Q: The target is the IS66 family insertion sequence element accessory protein TnpB: MGIEAVCGAAESKSGMYWVVGASVDFRCGAERLLMQVREVLGRNPLDGSAFVFRNRRSNRIKVLRVDAQGVWLATRRLHEGRFCWVSALEPMASLTRRQFRWLCAGVDWQRLSASLPLEMQV

The starting binder is a nanobody, numbered sequentially along its chain: QLQLVESGGGLVQAGGSLRLSCTASGSNYRMGWFRQGPGKEREFVAVISRSGGFSYYVDSVKGRFTISRDNAKNTLYLQMNSLKSEDTAVYYCAATYEGPINPAKYWGKGTRVTVSS

Here is the predicted structure of the unmutated complex.
């Protein structure tokens, strides 16, 4: 069962899917991650967007999302290997919903995205 | 119009330290550092909140670089320790009032850091 299925991440029609480039301290709870998004990343965490964070080893992710009822913080850990991540050129990047689902599933979403037209690549 | 002036760049041996400064002509901005190495695209280094209470770093500099600010002096700092040849770049101060630091609305002209082996 994917994170987006458990968390209801597909419910937002207007929100964006953000991947945060650098790792974060996974001892942080939802409230501290919300403050990080707002204060240093400069995004509105209350607009229905989802944000995915990784730990330093890239074997765990957290997905943060606010909806009308509350705050979701979902965690996933791979048994083996690492999540495929963006380069460190920007503090965060947007993903299509398809790319976001691939990332959270542990798939090499960048390689899969390379098989699409150039204007659709991240 | 906000003006940003960097200083503190120079030549340093690998393993050494430098402290960059950026003086802003105004206050209450989210501020950060970017860098551009020879033949490379400009890359994010670090960003700090308006208050200085929150910061965020690219992984390659975590544990080695510290971003800080002195709001009484409208000055942003980057303390760079354990420098490596890969840190050789022109370092740019960046600021924005609203929204994310990339792309920033205001940029300095940069200060060059060269790390020799």
């Amino acid at each position: 069962m994917g994170i987006e299925a458990v968390c209801g991440a597909a419910e937002s029609k207007s929100g964006m899917y953000w991947v945060v480039g650098a790792s974060v301290d996974f001892r942080c709870g939802a409230e501290r991650l919300l403050m990080q998004v707002r204060e240093v990343l400069g995004r509105n965490p209350l607009d229905g967007s989802a944000f995915v964070f990784r730990n330093r080893r890239s074997n765990r992710i957290k997905v943060l999302r606010v909806d009308a009822q509350g705050v979701w913080l979902a965690t996933r850990r791979l048994h083996e290997g690492r999540f495929c991540w963006v380069s460190a050129l920007e503090p965060m990047a947007s993903l299509t919903r398809r790319q976001f689902r691939w990332l959270c599933a542990g798939v090499d979403w960048q390689r899969l995205s390379a098989s699409l037209p150039l204007e659709m690549q991240v | 119009q906000l003006q940003l002036v960097e200083s503190g760049g120079g030549l340093v041996q690998a393993g050494g330290s430098l402290r960059l400064s950026c003086t802003a002509s105004g206050s209450n901005y989210r501020m950060g550092w970017f860098r551009q190495g020879p033949g490379k695209e400009r890359e994010f280094v670090a960003v700090i909140s308006r208050s200085g209470g929150f910061s965020y770093y690219v992984d390659s500099v975590k544990g080695r670089f510290t971003i800080s600010r002195d709001n009484a002096k409208n000055t942003l700092y980057l303390q760079m320790n354990s420098l490596k040849s890969e840190d050789t770049a022109v370092y740019y101060c960046a600021a924005t009032y609203e929204g994310p630091i990339n792309p920033a609305k205001y940029w300095g002209k940069g200060t060059r850091v060269t790390v020799s082996s």

A: All structures and binding effects here are predictions from modelled interfaces, not measurements.

Q: The binder's Asn102 rests against target Glu90 and Pro91. What does Asn102Leu do?

A: It makes binding far less likely, by the model. No reliable pose emerges, so the new contacts are unknown. Leucine is similar in size to asparagine but has no polar group, which may suit the neighbourhood of a charged glutamate poorly.

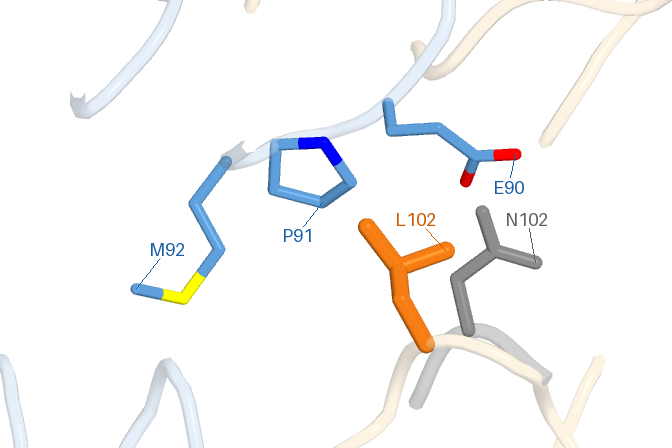
Asn102Leu is shown with the old side chain in gray, the new one in orange, and target Glu90, Pro91 and Met92 in blue. These views use one predicted model apiece and draw its polar contacts as dashes; only those that persist from model to model count as bonds in the text.

Q: What about Ser49Arg, where the binder's serine touches Glu39 in a target helix?

A: This variant is far less likely to bind than the start, and the model cannot place it with confidence. Arginine could in principle pair with glutamate, but there is probably too little room for it here.

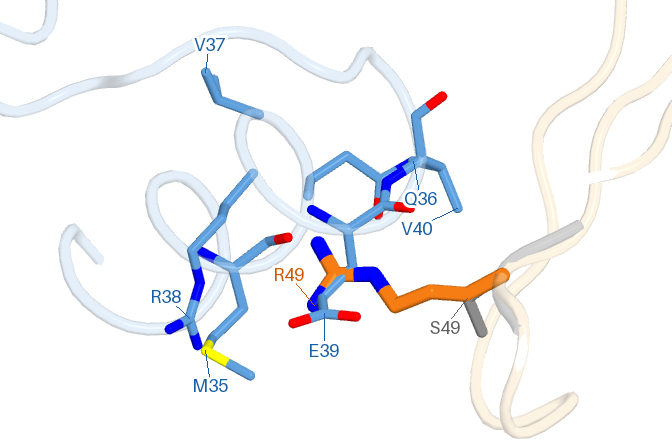
Ser49Arg is laid onto the earlier design's pose, beside target Met35 through Val40.

Q: The backbone of binder Ser55 hydrogen-bonds to target Gln36. How does Ser49Tyr + Ser55Met fare, changing both it and the serine beside target Glu39?

A: Predicted binding is much less likely, with no dependable pose. Crowding at position 49 is again plausible, though the methionine could also contribute.

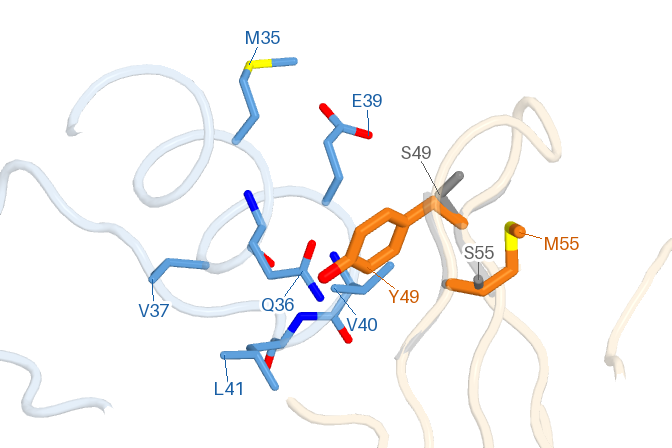
Ser49Tyr + Ser55Met is overlaid on the earlier design's pose, near target Gln36, Glu39 and Val40.

Q: Binder Pro100 lies against target Arg43. What happens with Pro100Gly?

A: The model finds it far less likely to bind and settles on no clear arrangement. Glycine removes the ring that meets Arg43 and frees the backbone, so the loop may lose both a contact and its shape.

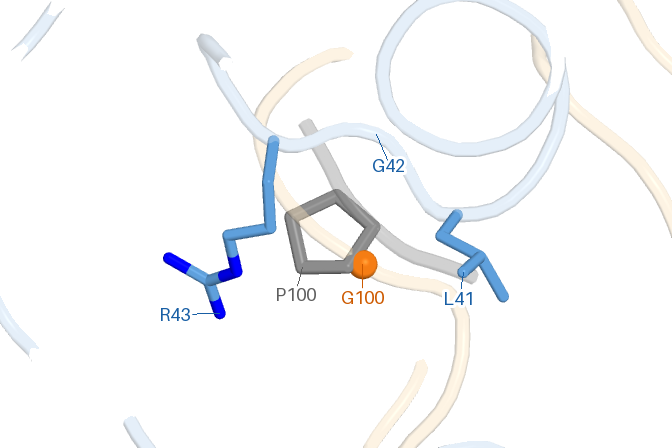
Pro100Gly appears beside target Leu41, Gly42 and Arg43.

Q: And Phe54Leu? The binder's phenylalanine sits on Met35 and Glu39 of the target helix.

A: It is more likely to bind, by the model, and becomes the template, the design on which further mutations are made. Leu54 keeps both contacts and also reaches target Val40, while binder Arg30 loses its contact with that valine. A smaller, branched side chain may fit the helix surface better than a flat ring.

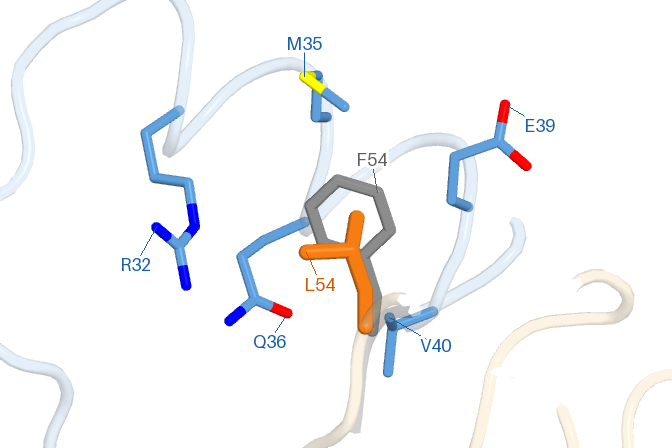
Phe54Leu is drawn with target Met35, Glu39 and Val40.

Q: In this template, Arg30 hydrogen-bonds to the backbone of target Glu39. Binder Tyr56 nestles among target Val20, Ala22, Val40, Leu41 and Pro91, hydrogen-bonding to the backbones of Ala22 and Pro91. What comes of Arg30Lys + Tyr56Phe?

A: The pair leaves the nanobody far less likely to bind, with no trustworthy modelled pose. Both mutations look conservative, but phenylalanine lacks tyrosine's hydroxyl and lysine lacks arginine's reach and bonding geometry. Either loss could break hydrogen bonds to the target backbone.

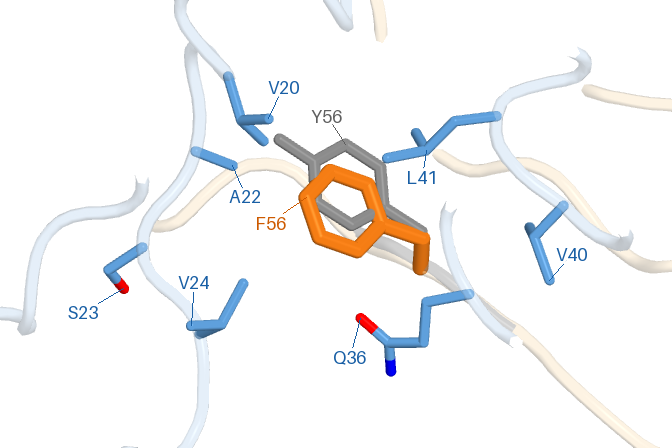
Tyr56Phe is shown among target Val20, Ala22, Val40 and Leu41.

Q: Ser49His + Tyr56Leu changes that same tyrosine and the serine next to target Glu39. How does it compare?

A: By the model, it is much less likely to bind than the template, and its position is unresolved. Leucine gives up both ring and hydroxyl, while histidine adds bulk at position 49. Either might be responsible.

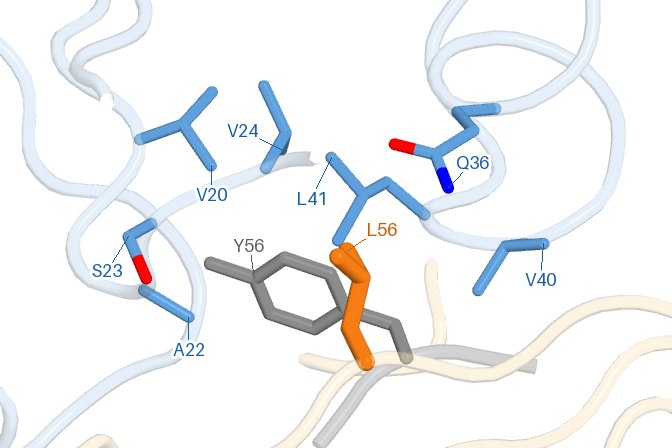
Tyr56Leu is pictured with target Val20, Ala22, Val40 and Leu41.

Q: Binder Leu54 touches target Met35, Glu39 and Val40, and Pro100 touches target Arg43. What does Leu54Tyr + Pro100Leu give?

A: Binding becomes far less likely, and the model offers no convincing complex. Returning a ring to position 54 may spoil the fit, and losing proline may loosen the loop, but the effects cannot be separated.

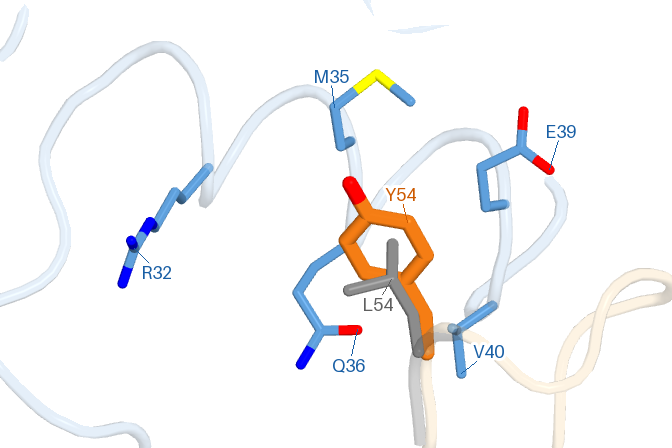
Leu54Tyr is seen near target Met35, Glu39 and Val40.

Q: How about Ser49Thr + Gly99Glu? The binder's serine meets target Glu39, and its Gly99 only grazes target Gly42.

A: The model rates this far less likely to bind, without a reliable pose. Even one extra methyl group may crowd position 49, or the loop may need glycine's small size and flexibility at 99.

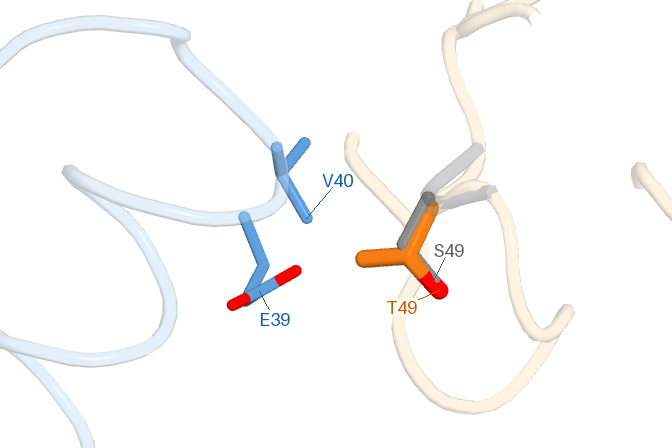
Ser49Thr is placed on the earlier design's pose, next to target Glu39 and Val40.

Q: What if Pro100Ser alone replaces the binder's ring beside target Arg43?

A: Predicted binding is far less likely, and the placement is uncertain. Since serine and glycine each fare badly as single mutations, proline's rigidity or its contact with Arg43 seems important.

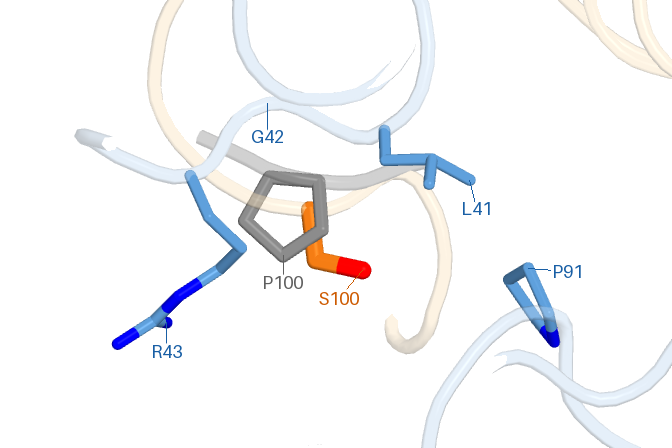
Pro100Ser is displayed with target Leu41, Gly42, Arg43 and Pro91.

Q: In the template, Ser55 now just brushes target Gln36 and Val40, and Tyr97 has no lasting target contact. What does Ser55Thr + Tyr97Arg do?

A: This variant is more likely to bind, by the model, so both mutations join Leu54 in the template. The Thr55 backbone hydrogen-bonds to target Gln36, and binder Arg30 regains its contact with target Val40. Arg97 has no consistent partner on the target. Threonine's branching may steady the local backbone, although neither mutation can be credited alone.

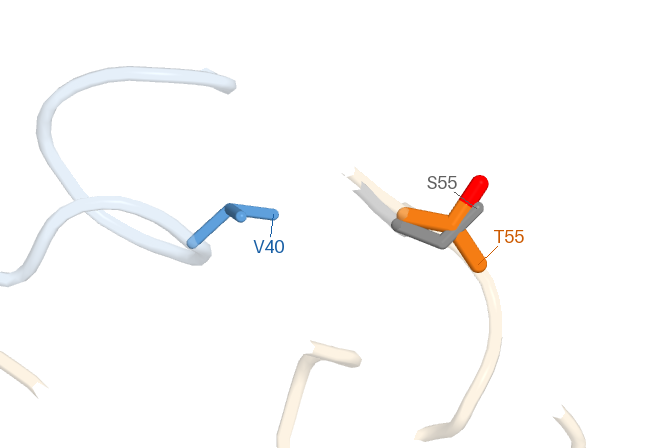
Ser55Thr is shown beside target Val40.

Q: With Thr55 bonded to target Gln36 and Asn102 against target Pro91, how does Thr55Pro + Asn102Leu turn out?

A: It is far less likely to bind, and no firm pose is predicted. Asn102Leu was already damaging alone and may be enough to explain this. Proline could also distort the backbone at position 55.

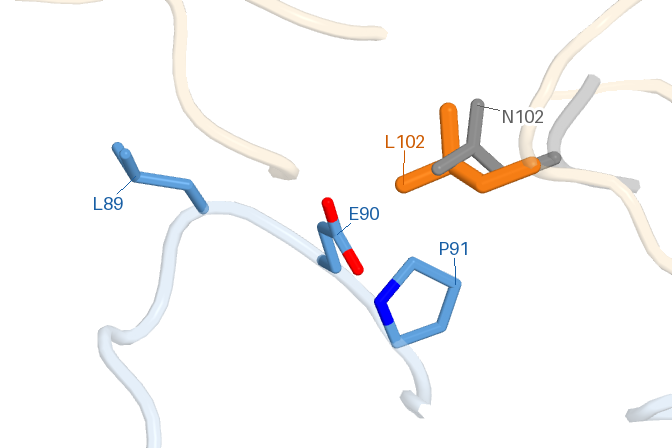
Asn102Leu appears with target Leu89, Glu90 and Pro91.

Q: Binder Leu54 currently contacts target Arg32, Met35, Glu39 and Val40. What is the effect of going back with Leu54Phe?

A: The reversal is less likely to bind, by the model. Phenylalanine keeps the other contacts but loses Val40. Leucine is thus preferred in two backgrounds, which supports the idea that its shape fits this helix better.

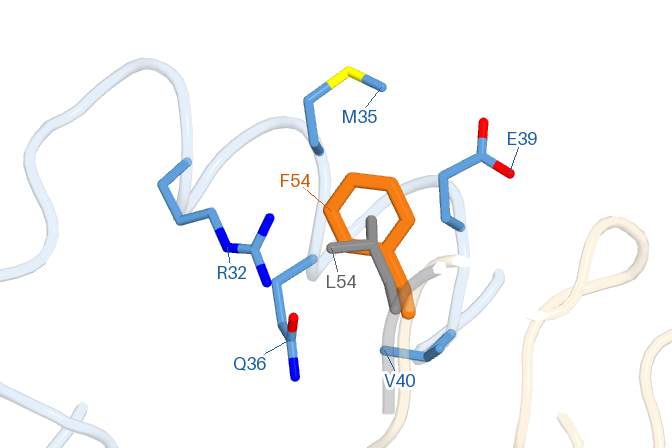
Leu54Phe is drawn against target Arg32, Met35, Glu39 and Val40.

Q: What about Asn102His + Pro103Glu? The binder's asparagine touches target Pro91, while Pro103 makes no regular contact with the target.

A: Together they make binding more likely in the model, and both enter the template. His102 lies against target Glu90 as well as Pro91, and Glu103 forms a salt bridge with target Arg43. The charge pair, the broader contact at 102, or both could account for the gain.

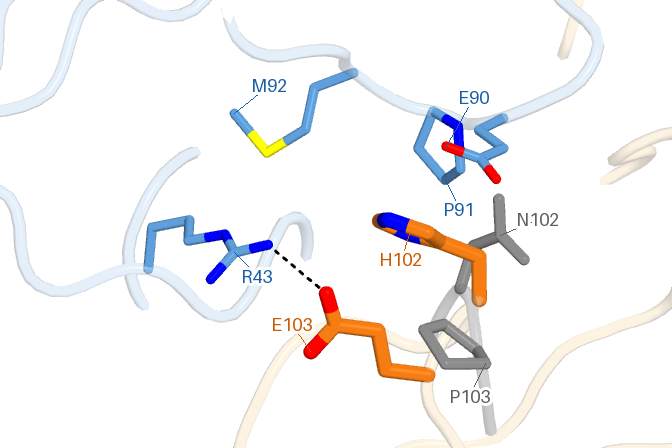
Asn102His + Pro103Glu is pictured with target Arg43, Glu90, Pro91 and Met92.

Q: His102Phe puts a different ring where histidine meets target Glu90 and Pro91. How does it do?

A: The model judges it less likely to bind. Phe102 keeps target Pro91 but trades Glu90 for Met92. As with leucine, a purely hydrophobic side chain seems a poorer neighbour for the glutamate.

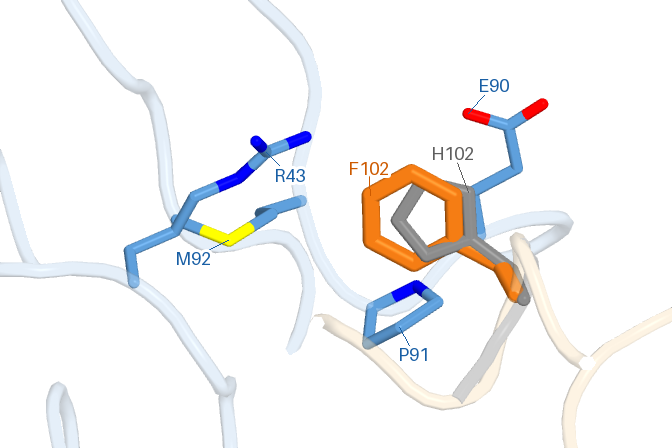
His102Phe is seen beside target Glu90, Pro91 and Met92.

Q: And Pro100Gly + His102Tyr, changing the proline on target Arg43 and the histidine on target Glu90 and Pro91?

A: That combination is far less likely to bind, by the model. Tyr102 retains the histidine's partners, but Gly100 leaves Arg43 and only skims target Leu41 and Gly42. Binder Arg30 loses a hydrogen bond to the backbone of target Arg38, while Leu54 picks up a contact with target Val40 that the current template lacks. Glycine is the likelier cause, given its effect alone, though tyrosine may contribute.

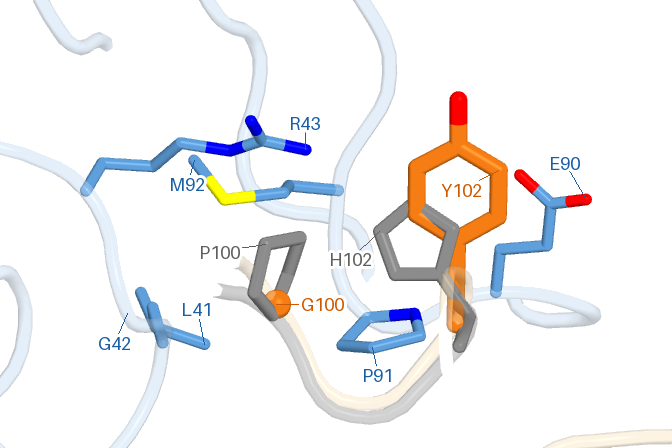
Pro100Gly + His102Tyr is shown near target Leu41, Gly42, Arg43, Glu90 and Pro91.

Q: What does His102Gln do at that same contact with target Glu90 and Pro91?

A: It is about as likely to bind in the model, and the template keeps histidine. Gln102 touches both residues, although binder Glu41 loses contact with target Leu89. This suggests that a polar side chain can serve here without a ring.

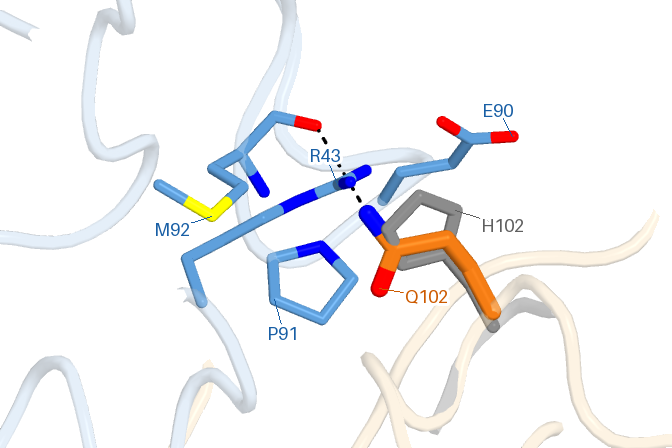
His102Gln is displayed with target Glu90, Pro91 and Met92.

Q: Which design comes out best overall?

A: The one carrying Phe54Leu + Ser55Thr + Tyr97Arg + Asn102His + Pro103Glu. By the model, it is far more likely to bind than the start, and its interface is predicted with confidence.

Its sequence is: QLQLVESGGGLVQAGGSLRLSCTASGSNYRMGWFRQGPGKEREFVAVISRSGGLTYYVDSVKGRFTISRDNAKNTLYLQMNSLKSEDTAVYYCAATREGPIHEAKYWGKGTRVTVSS

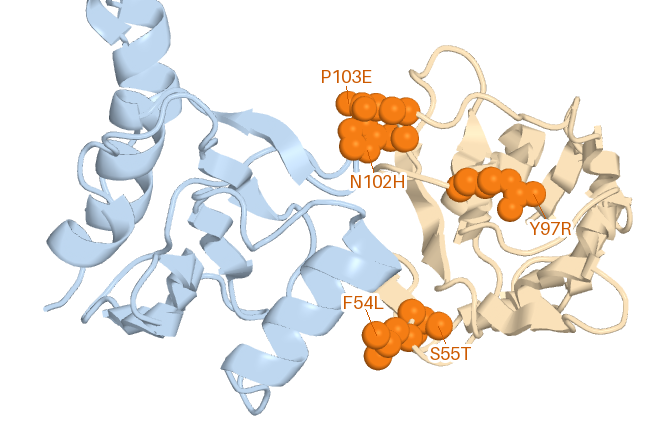
The whole final complex shows the target in pale blue and the binder in pale orange, with side chains that differ from the start as orange spheres.

Q: What does this target want from a binder?

A: Along the target helix from Met35 to Leu41, the predictions favor a small serine at binder position 49 and leucine over phenylalanine at 54. They also favor keeping Arg30 and Tyr56, which hydrogen-bond to the target backbone, the tyrosine within a hydrophobic patch, although these two change only in paired mutations. Thr55 and Arg97 help as a pair, for reasons the final contacts do not explain.

In the binder's third loop, the predictions favor proline at 100 against target Arg43, and a polar histidine or glutamine at 102 against target Glu90 and Pro91, accompanied by Glu103 to pair with Arg43.

Other modelled contacts come from positions that are never varied. Binder Phe44 pairs backbone to backbone with target Leu89, which binder Glu41 and Glu43 also touch. Binder Asp59 and Lys62 hydrogen-bond to target Ser23, and Asp59 forms a salt bridge with target Arg54.

The predictions argue against adding bulk at binder position 49, replacing Pro100, or putting leucine or phenylalanine at 102.